The target here is a BolA family transcriptional regulator from a Pelagibacteraceae bacterium, and the sequence shown may be just one domain of it. The binder is a nanobody, a single antibody domain that reaches its target mainly through three loops: CDR1, CDR2 and CDR3. Every structure and every binding outcome below is computed, not measured in a laboratory.

The target's sequence: MNLDNIKILLQDISQFEILEIIDNSAKHKGHTGVENSSTMLTHVELRILNKNNLNKIDIHRTIHKKLDSVFKFGLHSLEIKISNR

The starting nanobody's sequence: QVQLQESGGGLVQAGGSLRLSCAASGRTDSIGYMGWFRQAPGKEREFVTAIYLWGSRTNYADSVKGRFTISRDNAKNTAYLQMNSLKPEDTAVYYCAGLDYSRTFDPDEFEYWGQGTQVTVSS

Structure prediction before any mutation:
Amino acid sequence: MNLDNIKILLQDISQFEILEIIDNSAKHKGHTGVENSSTMLTHVELRILNKNNLNKIDIHRTIHKKLDSVFKFGLHSLEIKISNR
Amino acid sequence: QVQLQESGGGLVQAGGSLRLSCAASGRTDSIGYMGWFRQAPGKEREFVTAIYLWGSRTNYADSVKGRFTISRDNAKNTAYLQMNSLKPEDTAVYYCAGLDYSRTFDPDEFEYWGQGTQVTVSS
Repeated sequence: MNLDNIKILLQDISQFEILEIIDNSAKHKGHTGVENSSTMLTHVELRILNKNNLNKIDIHRTIHKKLDSVFKFGLHSLEIKISNR
Repeated sequence: QVQLQESGGGLVQAGGSLRLSCAASGRTDSIGYMGWFRQAPGKEREFVTAIYLWGSRTNYADSVKGRFTISRDNAKNTAYLQMNSLKPEDTAVYYCAGLDYSRTFDPDEFEYWGQGTQVTVSS
């Protein structure tokens, strides 16, 4: 599982825009509950443009639903930052 | 405000089973994760398990894997902990806990807490 898989899972979202997808796994190596593996994607940060004034809870739920399979392959943390610009 | 209320604790024989429930009230749509922690007398509270309410993700402490199962019923705003193959070392007060939808999963950062329910496993 890598960032290209994340891009594919999110590519058909039309309600809001994905501005950035950031792999923060190296910054959190050795974090509690994270197995130390160089091949694992464990920490991802998403930057979102909320161009349609959607409820933030709904944005989070949509993203988590699309990425549900990534969590079972070792994603430990998903950080979502939402802007309206 | 989110309020959590546990139920289902009690006394059970070693090797037995028990099911805990945690009902959430208040702003329940803002909860991302629900989970369980436990604290034995004289010990620090420890993470047991958590579930993301809007997907299929679960997390388990190594000490309970294969024996405990977390599940949820979002229509009832309730999480469940099925505890099988119970051991005396599982004796503790079990706390339901919750984490806001906007937070990343971290067992040290849970922010909503129930009052606790006693589980006692006799040999």

Residue numbers simply count along each chain as shown, so they differ from the usual antibody numbering schemes.

In the predicted starting complex, the nanobody sits mostly on helical parts of the target, from Lys56 to Lys72, and also touches the strand residue Ser77. CDR2 covers the middle of the site. There, the binder's Tyr52 lies against the target's His64, Trp54 against Arg61 and Arg57 against Phe71, while Ser56 hydrogen-bonds to Asp68 through both its backbone and its side chain. CDR3 places Tyr101 against Lys56, Ile57 and His60, and Thr104 against Ser77. From CDR1, the backbone of Asp29 hydrogen-bonds to Arg61. This design is the first running best.

## Ser56Thr

Claim: the Ser56Thr variant and the running best bind the target about equally. True or false?

True: the two are predicted to bind about equally. Position 56 is in CDR2, facing the target's Asp68. Serine makes a backbone and a side-chain hydrogen bond to that aspartate, and threonine keeps both. Threonine carries the same hydroxyl group plus one extra methyl, which probably adds little here. The running best stays as it is, with Ser56.

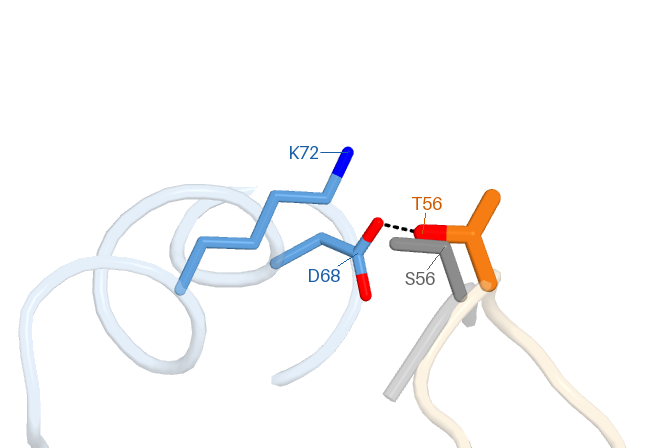
Close-up of Ser56Thr, with the old side chain in gray, the new one in orange and the target's Asp68 and Lys72 in blue. The close-ups each come from a single predicted structure, whose polar contacts are dashed; the text counts only contacts that most of the models share.

## Tyr101Asn

Predict the consequence of Tyr101Asn for target engagement.

Much weaker engagement is predicted. Tyr101, in CDR3, rests on the target's Lys56, Ile57 and His60. With asparagine there, the model no longer settles on a trustworthy placement, so there are no new contacts to compare. Asparagine is smaller and has no aromatic ring, so it probably cannot cover the same surface. The edit is dropped.

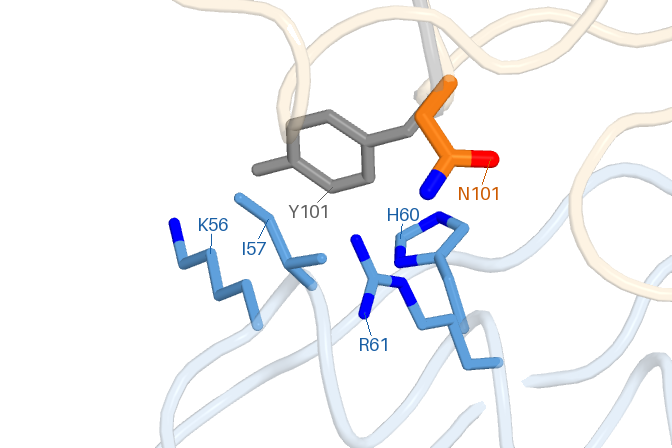
Tyr101Asn, laid onto the earlier design's pose, near the target's Lys56, Ile57, His60 and Arg61.

## Phe105Ile

Would Phe105Ile leave the binder binding the target any differently from the running best?

Yes, far more weakly, by prediction. Yet Phe105, in CDR3, has no lasting contact with the target in the running best, and the variant gives no reliable pose to inspect. The contacts therefore do not explain the loss. Phenylalanine may support the loop from within, but that is only a possibility. Phe105 stays.

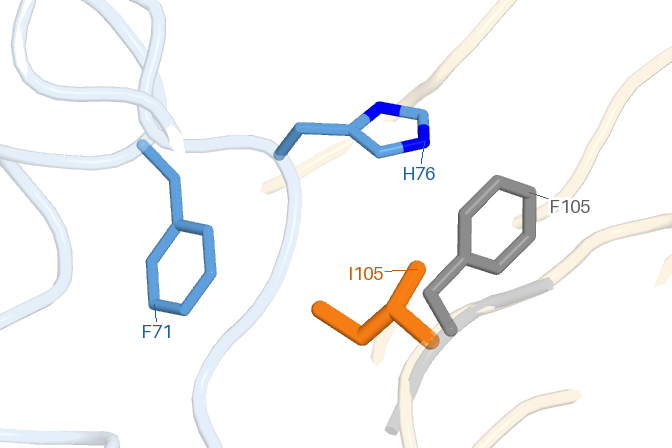
Close-up of Phe105Ile, with the target's Phe71 and His76.

## Tyr101Asp

Claim: the Tyr101Asp variant and the running best bind the target about equally. True or false?

False; the variant is predicted to bind much worse. The edit returns to the CDR3 tyrosine that lies over Lys56, Ile57 and His60. Aspartate is negatively charged and Lys56 is positively charged, so an attraction is conceivable, but the model finds no dependable arrangement that uses it. The likelier issue is the one asparagine also raises: the broad aromatic surface is gone. The running best keeps Tyr101.

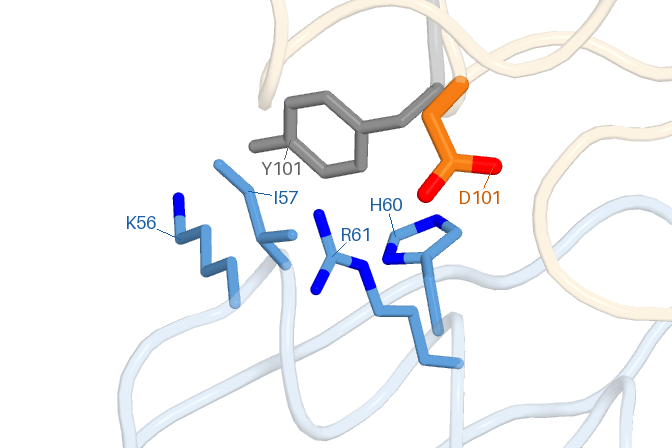
Tyr101Asp, laid onto the earlier design's pose, near the target's Lys56, Ile57, His60 and Arg61.

## Tyr101Arg

Predict the consequence of Tyr101Arg for target engagement.

Engagement is probably much weaker. Arginine is long, so unlike asparagine or aspartate it does not lack reach. Even so, the predicted complex loses its definition, and no replacement for tyrosine's contacts with Lys56, Ile57 and His60 can be read from it. Size alone does not seem to be enough; an aromatic ring may be what this spot needs. The edit is not carried forward.

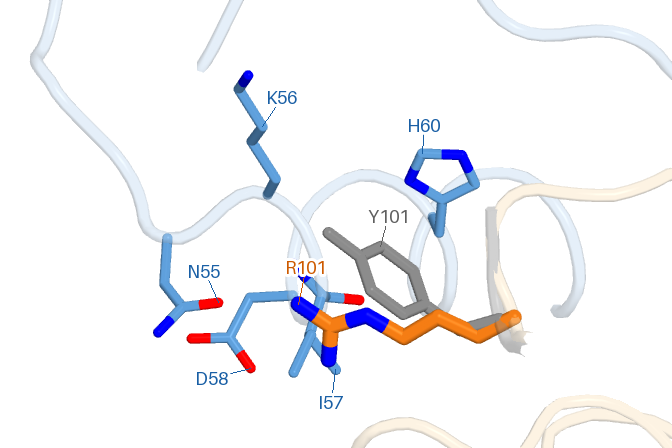
Tyr101Arg, laid onto the earlier design's pose, near the target's Asn55, Lys56, Ile57, Asp58 and His60.

## Gly55Arg

Would Gly55Arg leave the binder binding the target any differently from the running best?

Yes, more strongly, according to the prediction. Glycine at position 55 of CDR2 has no side chain and only grazes the target's Asp68. Arginine forms a salt bridge with Asp68 and also lies against Lys65. The change has costs: two positive charges now sit close together at Lys65, and neighboring Ser56 loses both its hydrogen bonds to Asp68. The pairing of opposite charges probably outweighs them. The design with Arg55 becomes the running best.

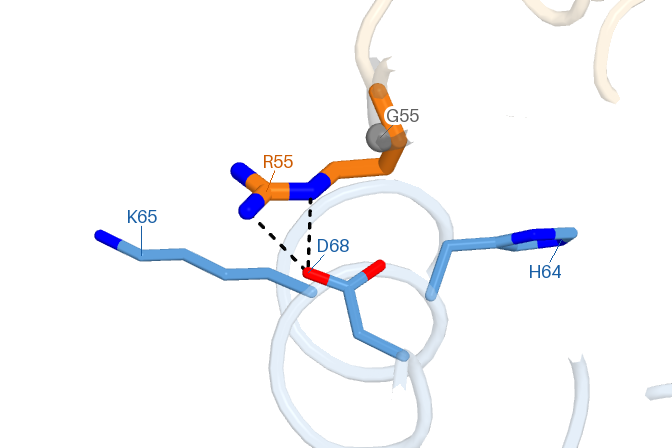
Close-up of Gly55Arg, with the target's His64, Lys65 and Asp68.

## Tyr52His

Claim: the Tyr52His variant and the running best bind the target about equally. True or false?

True, about equally, as far as the model can tell. Tyr52, in CDR2, packs against the target's His64, while the smaller histidine only brushes it. Other contacts shift as well. Trp54 now reaches Ile57, His60 and His64, but the backbone bond from Asp29 to Arg61 disappears, as do Arg55's packing on Lys65 and its salt bridge with Asp68. These gains and losses plausibly cancel out. The running best keeps Tyr52.

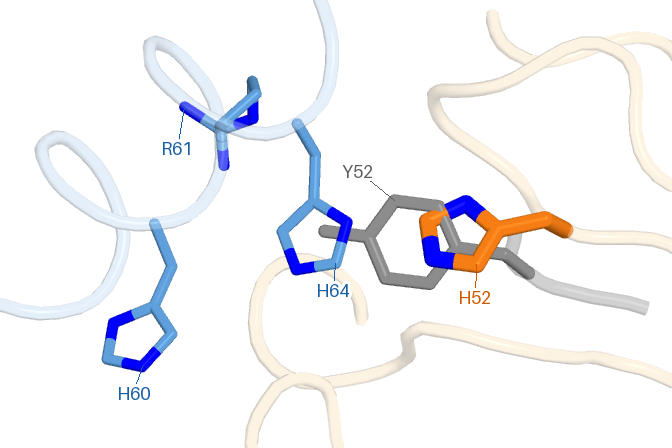
Close-up of Tyr52His, with the target's His60, Arg61 and His64.

## Arg57Trp with Tyr101Leu

Predict the consequence of Arg57Trp and Tyr101Leu, made together, for target engagement.

The prediction is much weaker engagement. In the running best, Arg57 of CDR2 hydrogen-bonds to His64 and packs on Phe71. Tyr101 of CDR3 covers Lys56, Ile57 and His60, and its backbone bonds to His60. With both residues changed, the model offers no believable docking. Leucine is greasy but not aromatic, so the loss of tyrosine's ring may contribute, though this pair cannot show how much each edit matters. Both are dropped.

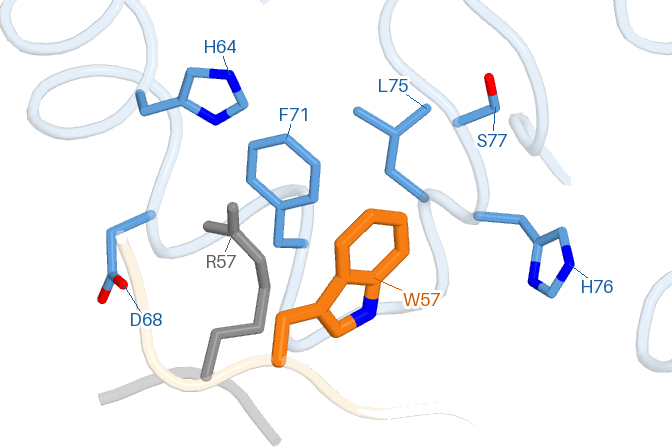
Close-up of Arg57Trp, with the target's His64, Asp68, Phe71, Leu75, His76 and Ser77.

## Asp29Tyr with Tyr101Ile

Would Asp29Tyr and Tyr101Ile, made together, leave the binder binding the target any differently from the running best?

Yes, much more weakly, the model suggests. Asp29, in CDR1, contributes a backbone hydrogen bond to Arg61, while Tyr101 makes its usual contacts with Lys56, Ile57 and His60. The double variant has no clear pose, so the fate of either set is unknown. Losing the aromatic ring at 101 is a plausible cause, since single edits there also do badly, but the effect of Asp29Tyr remains untested on its own. The running best is unchanged.

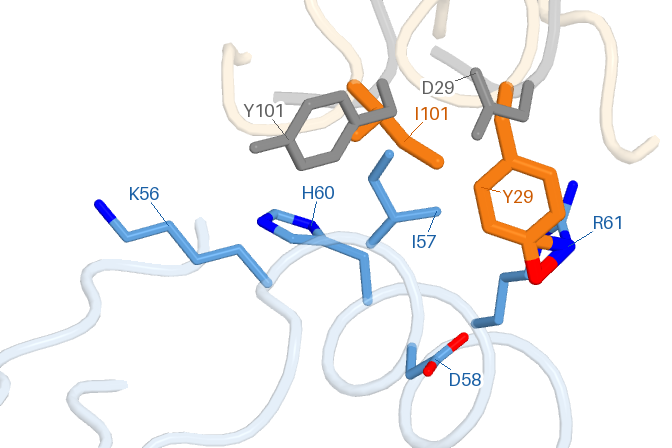
Close-up of Tyr101Ile and Asp29Tyr, with the target's Lys56, Ile57, Asp58, His60 and Arg61.

## Ser102Pro

Claim: the Ser102Pro variant and the running best bind the target about equally. True or false?

False; the variant is expected to bind far worse. Ser102 sits beside Tyr101 in CDR3 and makes only slight contact with the target's His60, so losing that touch hardly accounts for the size of the drop. Proline stiffens the backbone, and this may disturb the loop that presents Tyr101. With no firm pose for the variant, that remains an inference. Ser102 stays.

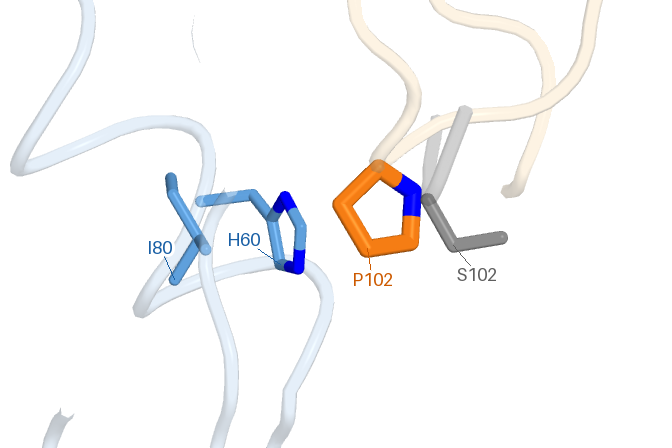
Ser102Pro, laid onto the earlier design's pose, near the target's His60 and Ile80.

## Arg57Ser

Predict the consequence of Arg57Ser for target engagement.

Stronger engagement is predicted. Arg57 hydrogen-bonds to His64 and lies on Phe71. Serine gives up the bond to His64 but stays against Phe71, reaches Lys72, and hydrogen-bonds to Asp68 through both backbone and side chain. Nearby, Arg55 exchanges its salt bridge with Asp68 for packing and a hydrogen bond at His64, and Trp54 gains contact with Lys65. A small polar residue probably suits this spot because it can bond to Asp68 while leaving Arg55 to serve His64. The running best now carries Arg55 and Ser57.

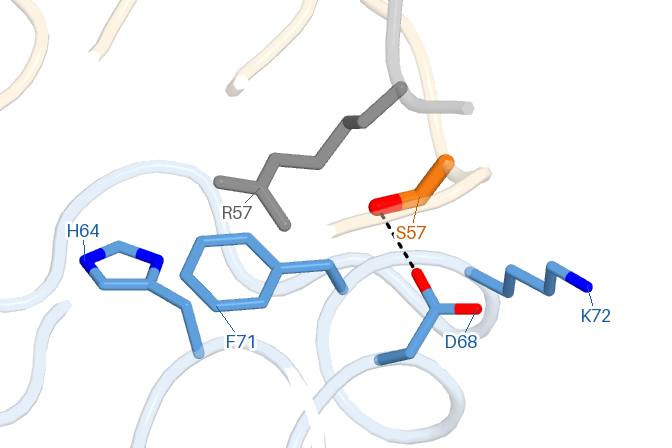
Close-up of Arg57Ser, with the target's His64, Asp68, Phe71 and Lys72.

## Tyr52Trp with Arg55Asp

Would Tyr52Trp and Arg55Asp, made together, leave the binder binding the target any differently from the running best?

Yes, and far more weakly, by prediction. In the running best, Tyr52 packs on His64, while Arg55 hydrogen-bonds to His64 and lies against His64, Asp68 and Phe71. The variant's position on the target is too uncertain to interpret. Aspartate at 55 would bring a negative charge toward the target's own negative Asp68, a likely source of repulsion. Still, the edits come as a pair, so tryptophan's share is unknown. Neither is kept.

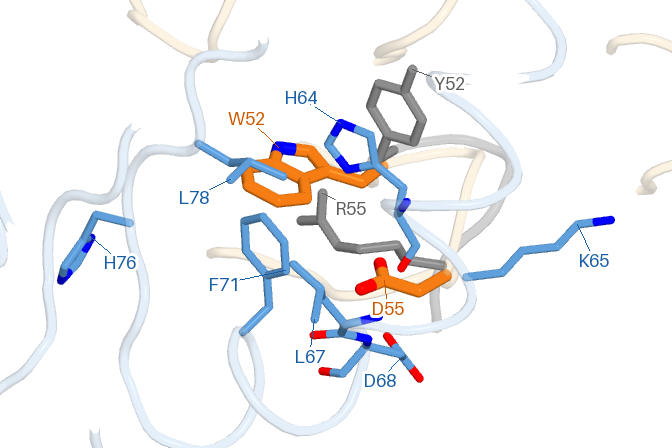
Arg55Asp and Tyr52Trp, laid onto the earlier design's pose, near the target's His64, Lys65, Leu67, Asp68, Phe71, His76 and Leu78.

## Tyr33Thr with Trp54Tyr

Claim: the variant with Tyr33Thr and Trp54Tyr and the running best bind the target about equally. True or false?

False; the variant is predicted to bind much worse. Tyr33, in CDR1, lightly touches His64 and Phe71. Trp54, in CDR2, packs on Arg61 and Lys65. Both replacements are smaller, so lost contact surface may be to blame, but the model yields no secure pose to confirm it, and nothing separates the two effects. The running best keeps Tyr33 and Trp54.

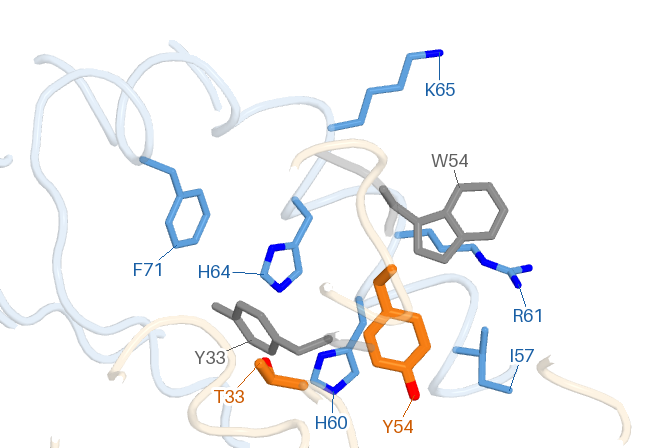
Close-up of Trp54Tyr and Tyr33Thr, with the target's Ile57, His60, Arg61, His64, Lys65 and Phe71.

## Tyr101Glu

Predict the consequence of Tyr101Glu for target engagement.

Engagement is probably far weaker. Glutamate is longer than aspartate and, like it, carries a negative charge that might attract Lys56. The computed complex nevertheless becomes unreliable, and tyrosine's packing on Lys56, Ile57 and His60 has no visible substitute. As with the earlier edits here, the missing aromatic ring is the simplest explanation. Tyr101 remains in the running best.

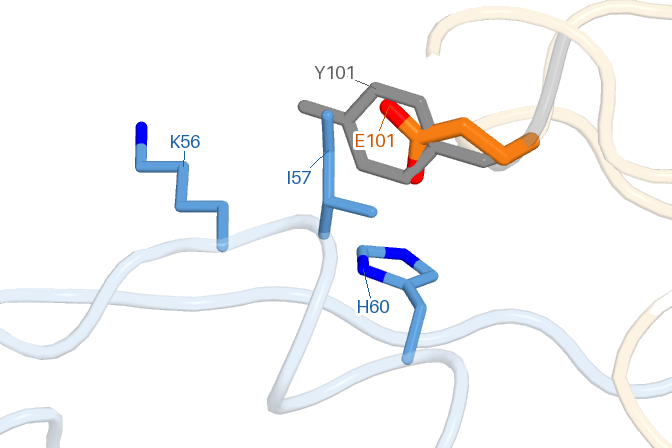
Tyr101Glu, laid onto the earlier design's pose, near the target's Lys56, Ile57 and His60.

## Tyr52His with Thr104Asn

Would Tyr52His and Thr104Asn, made together, leave the binder binding the target any differently from the running best?

Yes, more strongly, the prediction says. His52 still packs on His64. In CDR3, Thr104 already packs on Ser77 and hydrogen-bonds to the backbone of Leu78; Asn104 keeps both contacts and adds a hydrogen bond to Ser77. Trp54 picks up Ile57, His60 and His64 but lets go of Lys65, while the backbone bonds from Asp29 to Arg61 and from Ser57 to Asp68 are lost. Asparagine's polar side chain may help at Ser77. Tyr52His alone makes little difference in an earlier background, but Thr104Asn is never tried alone, so the credit stays shared. Both edits join Arg55 and Ser57 in the running best.

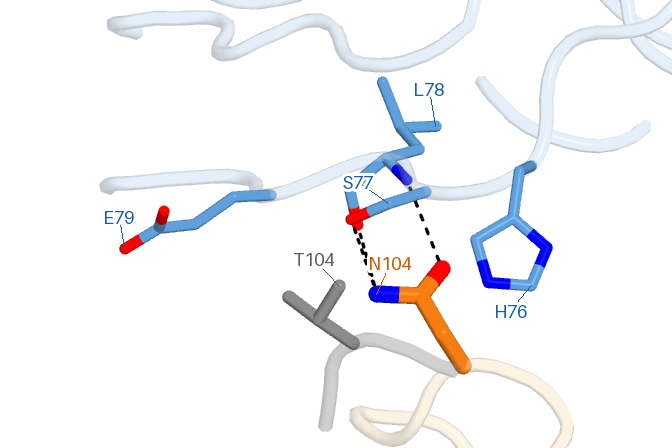
Close-up of Thr104Asn, with the target's His76, Ser77, Leu78 and Glu79.

## Tyr101Met

Claim: the Tyr101Met variant and the running best bind the target about equally. True or false?

False; the variant is predicted to bind far worse. Tyr101 packs on Ile57 and His60 in the running best. Methionine still packs on His60, and its backbone bonds to His64, but the whole binder shifts. Asp29 moves onto Ile57, and Ser102 and Asn104 find new hydrogen bonds to the backbones of Leu78 and Phe71. In exchange, His52 loses its packing on His64, Arg55 its hydrogen bond to His64, and Ser56 its backbone bond to Asp68. Methionine is flexible and not aromatic, so it probably fails to hold the original placement. The edit is dropped.

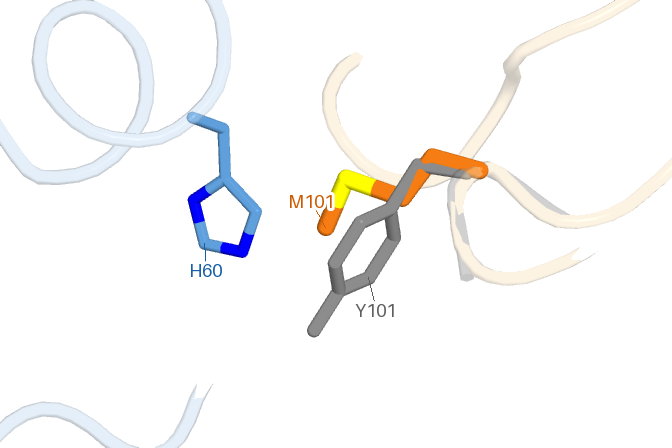
Close-up of Tyr101Met, with the old binder laid onto the new pose and the target's His60 shown.

## The overall best

The strongest predicted binder is the running best that carries His52, Arg55, Ser57 and Asn104. It is predicted to bind far better than the starting design, and its modelled interface is confident.

The overall best sequence: QVQLQESGGGLVQAGGSLRLSCAASGRTDSIGYMGWFRQAPGKEREFVTAIHLWRSSTNYADSVKGRFTISRDNAKNTAYLQMNSLKPEDTAVYYCAGLDYSRNFDPDEFEYWGQGTQVTVSS

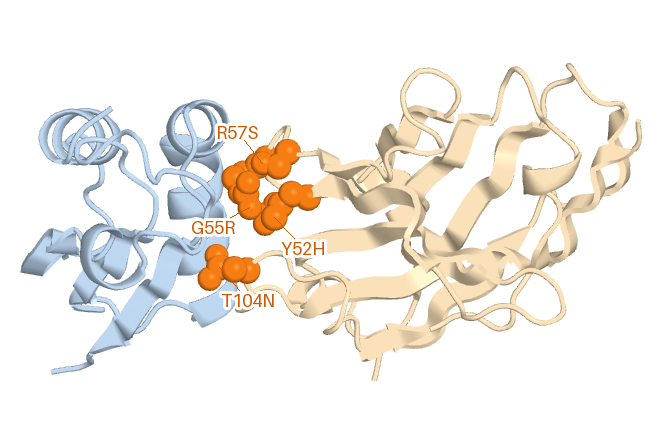
The whole complex, with the target in pale blue, the binder in pale orange and the side chains that differ from the start as orange spheres.

## What this target wants from a binder

The predictions favor an aromatic anchor in CDR3, set against Ile57 and His60. Tyr101 fills that role, and no replacement tried there holds up, whether small, charged or greasy, although leucine and isoleucine are tested only alongside other edits. The neighboring loop also appears sensitive: proline at 102 and isoleucine at 105 are both predicted to be very costly, for reasons the contacts do not settle.

In CDR2, the predictions favor a positive, long side chain at 55, where arginine can engage Asp68 and His64. Aspartate there looks unwise, though it is tested only with Tyr52Trp. Small hydroxyl residues suit the ground near Asp68: serine or threonine at 56, and serine rather than arginine at 57. Tryptophan at 57 fares badly, but only in a pair that also changes Tyr101.

Trp54 is worth keeping for its broad packing across Ile57, His60, Arg61 and His64; the one edit to it comes with a change at Tyr33, so the evidence is indirect. Position 52 accepts tyrosine or histidine against His64, while tryptophan remains doubtful. At 104, a polar side chain that can bond to Ser77 and the backbone of Leu78 looks favorable, with asparagine the promising choice, even if its separate contribution is unproven.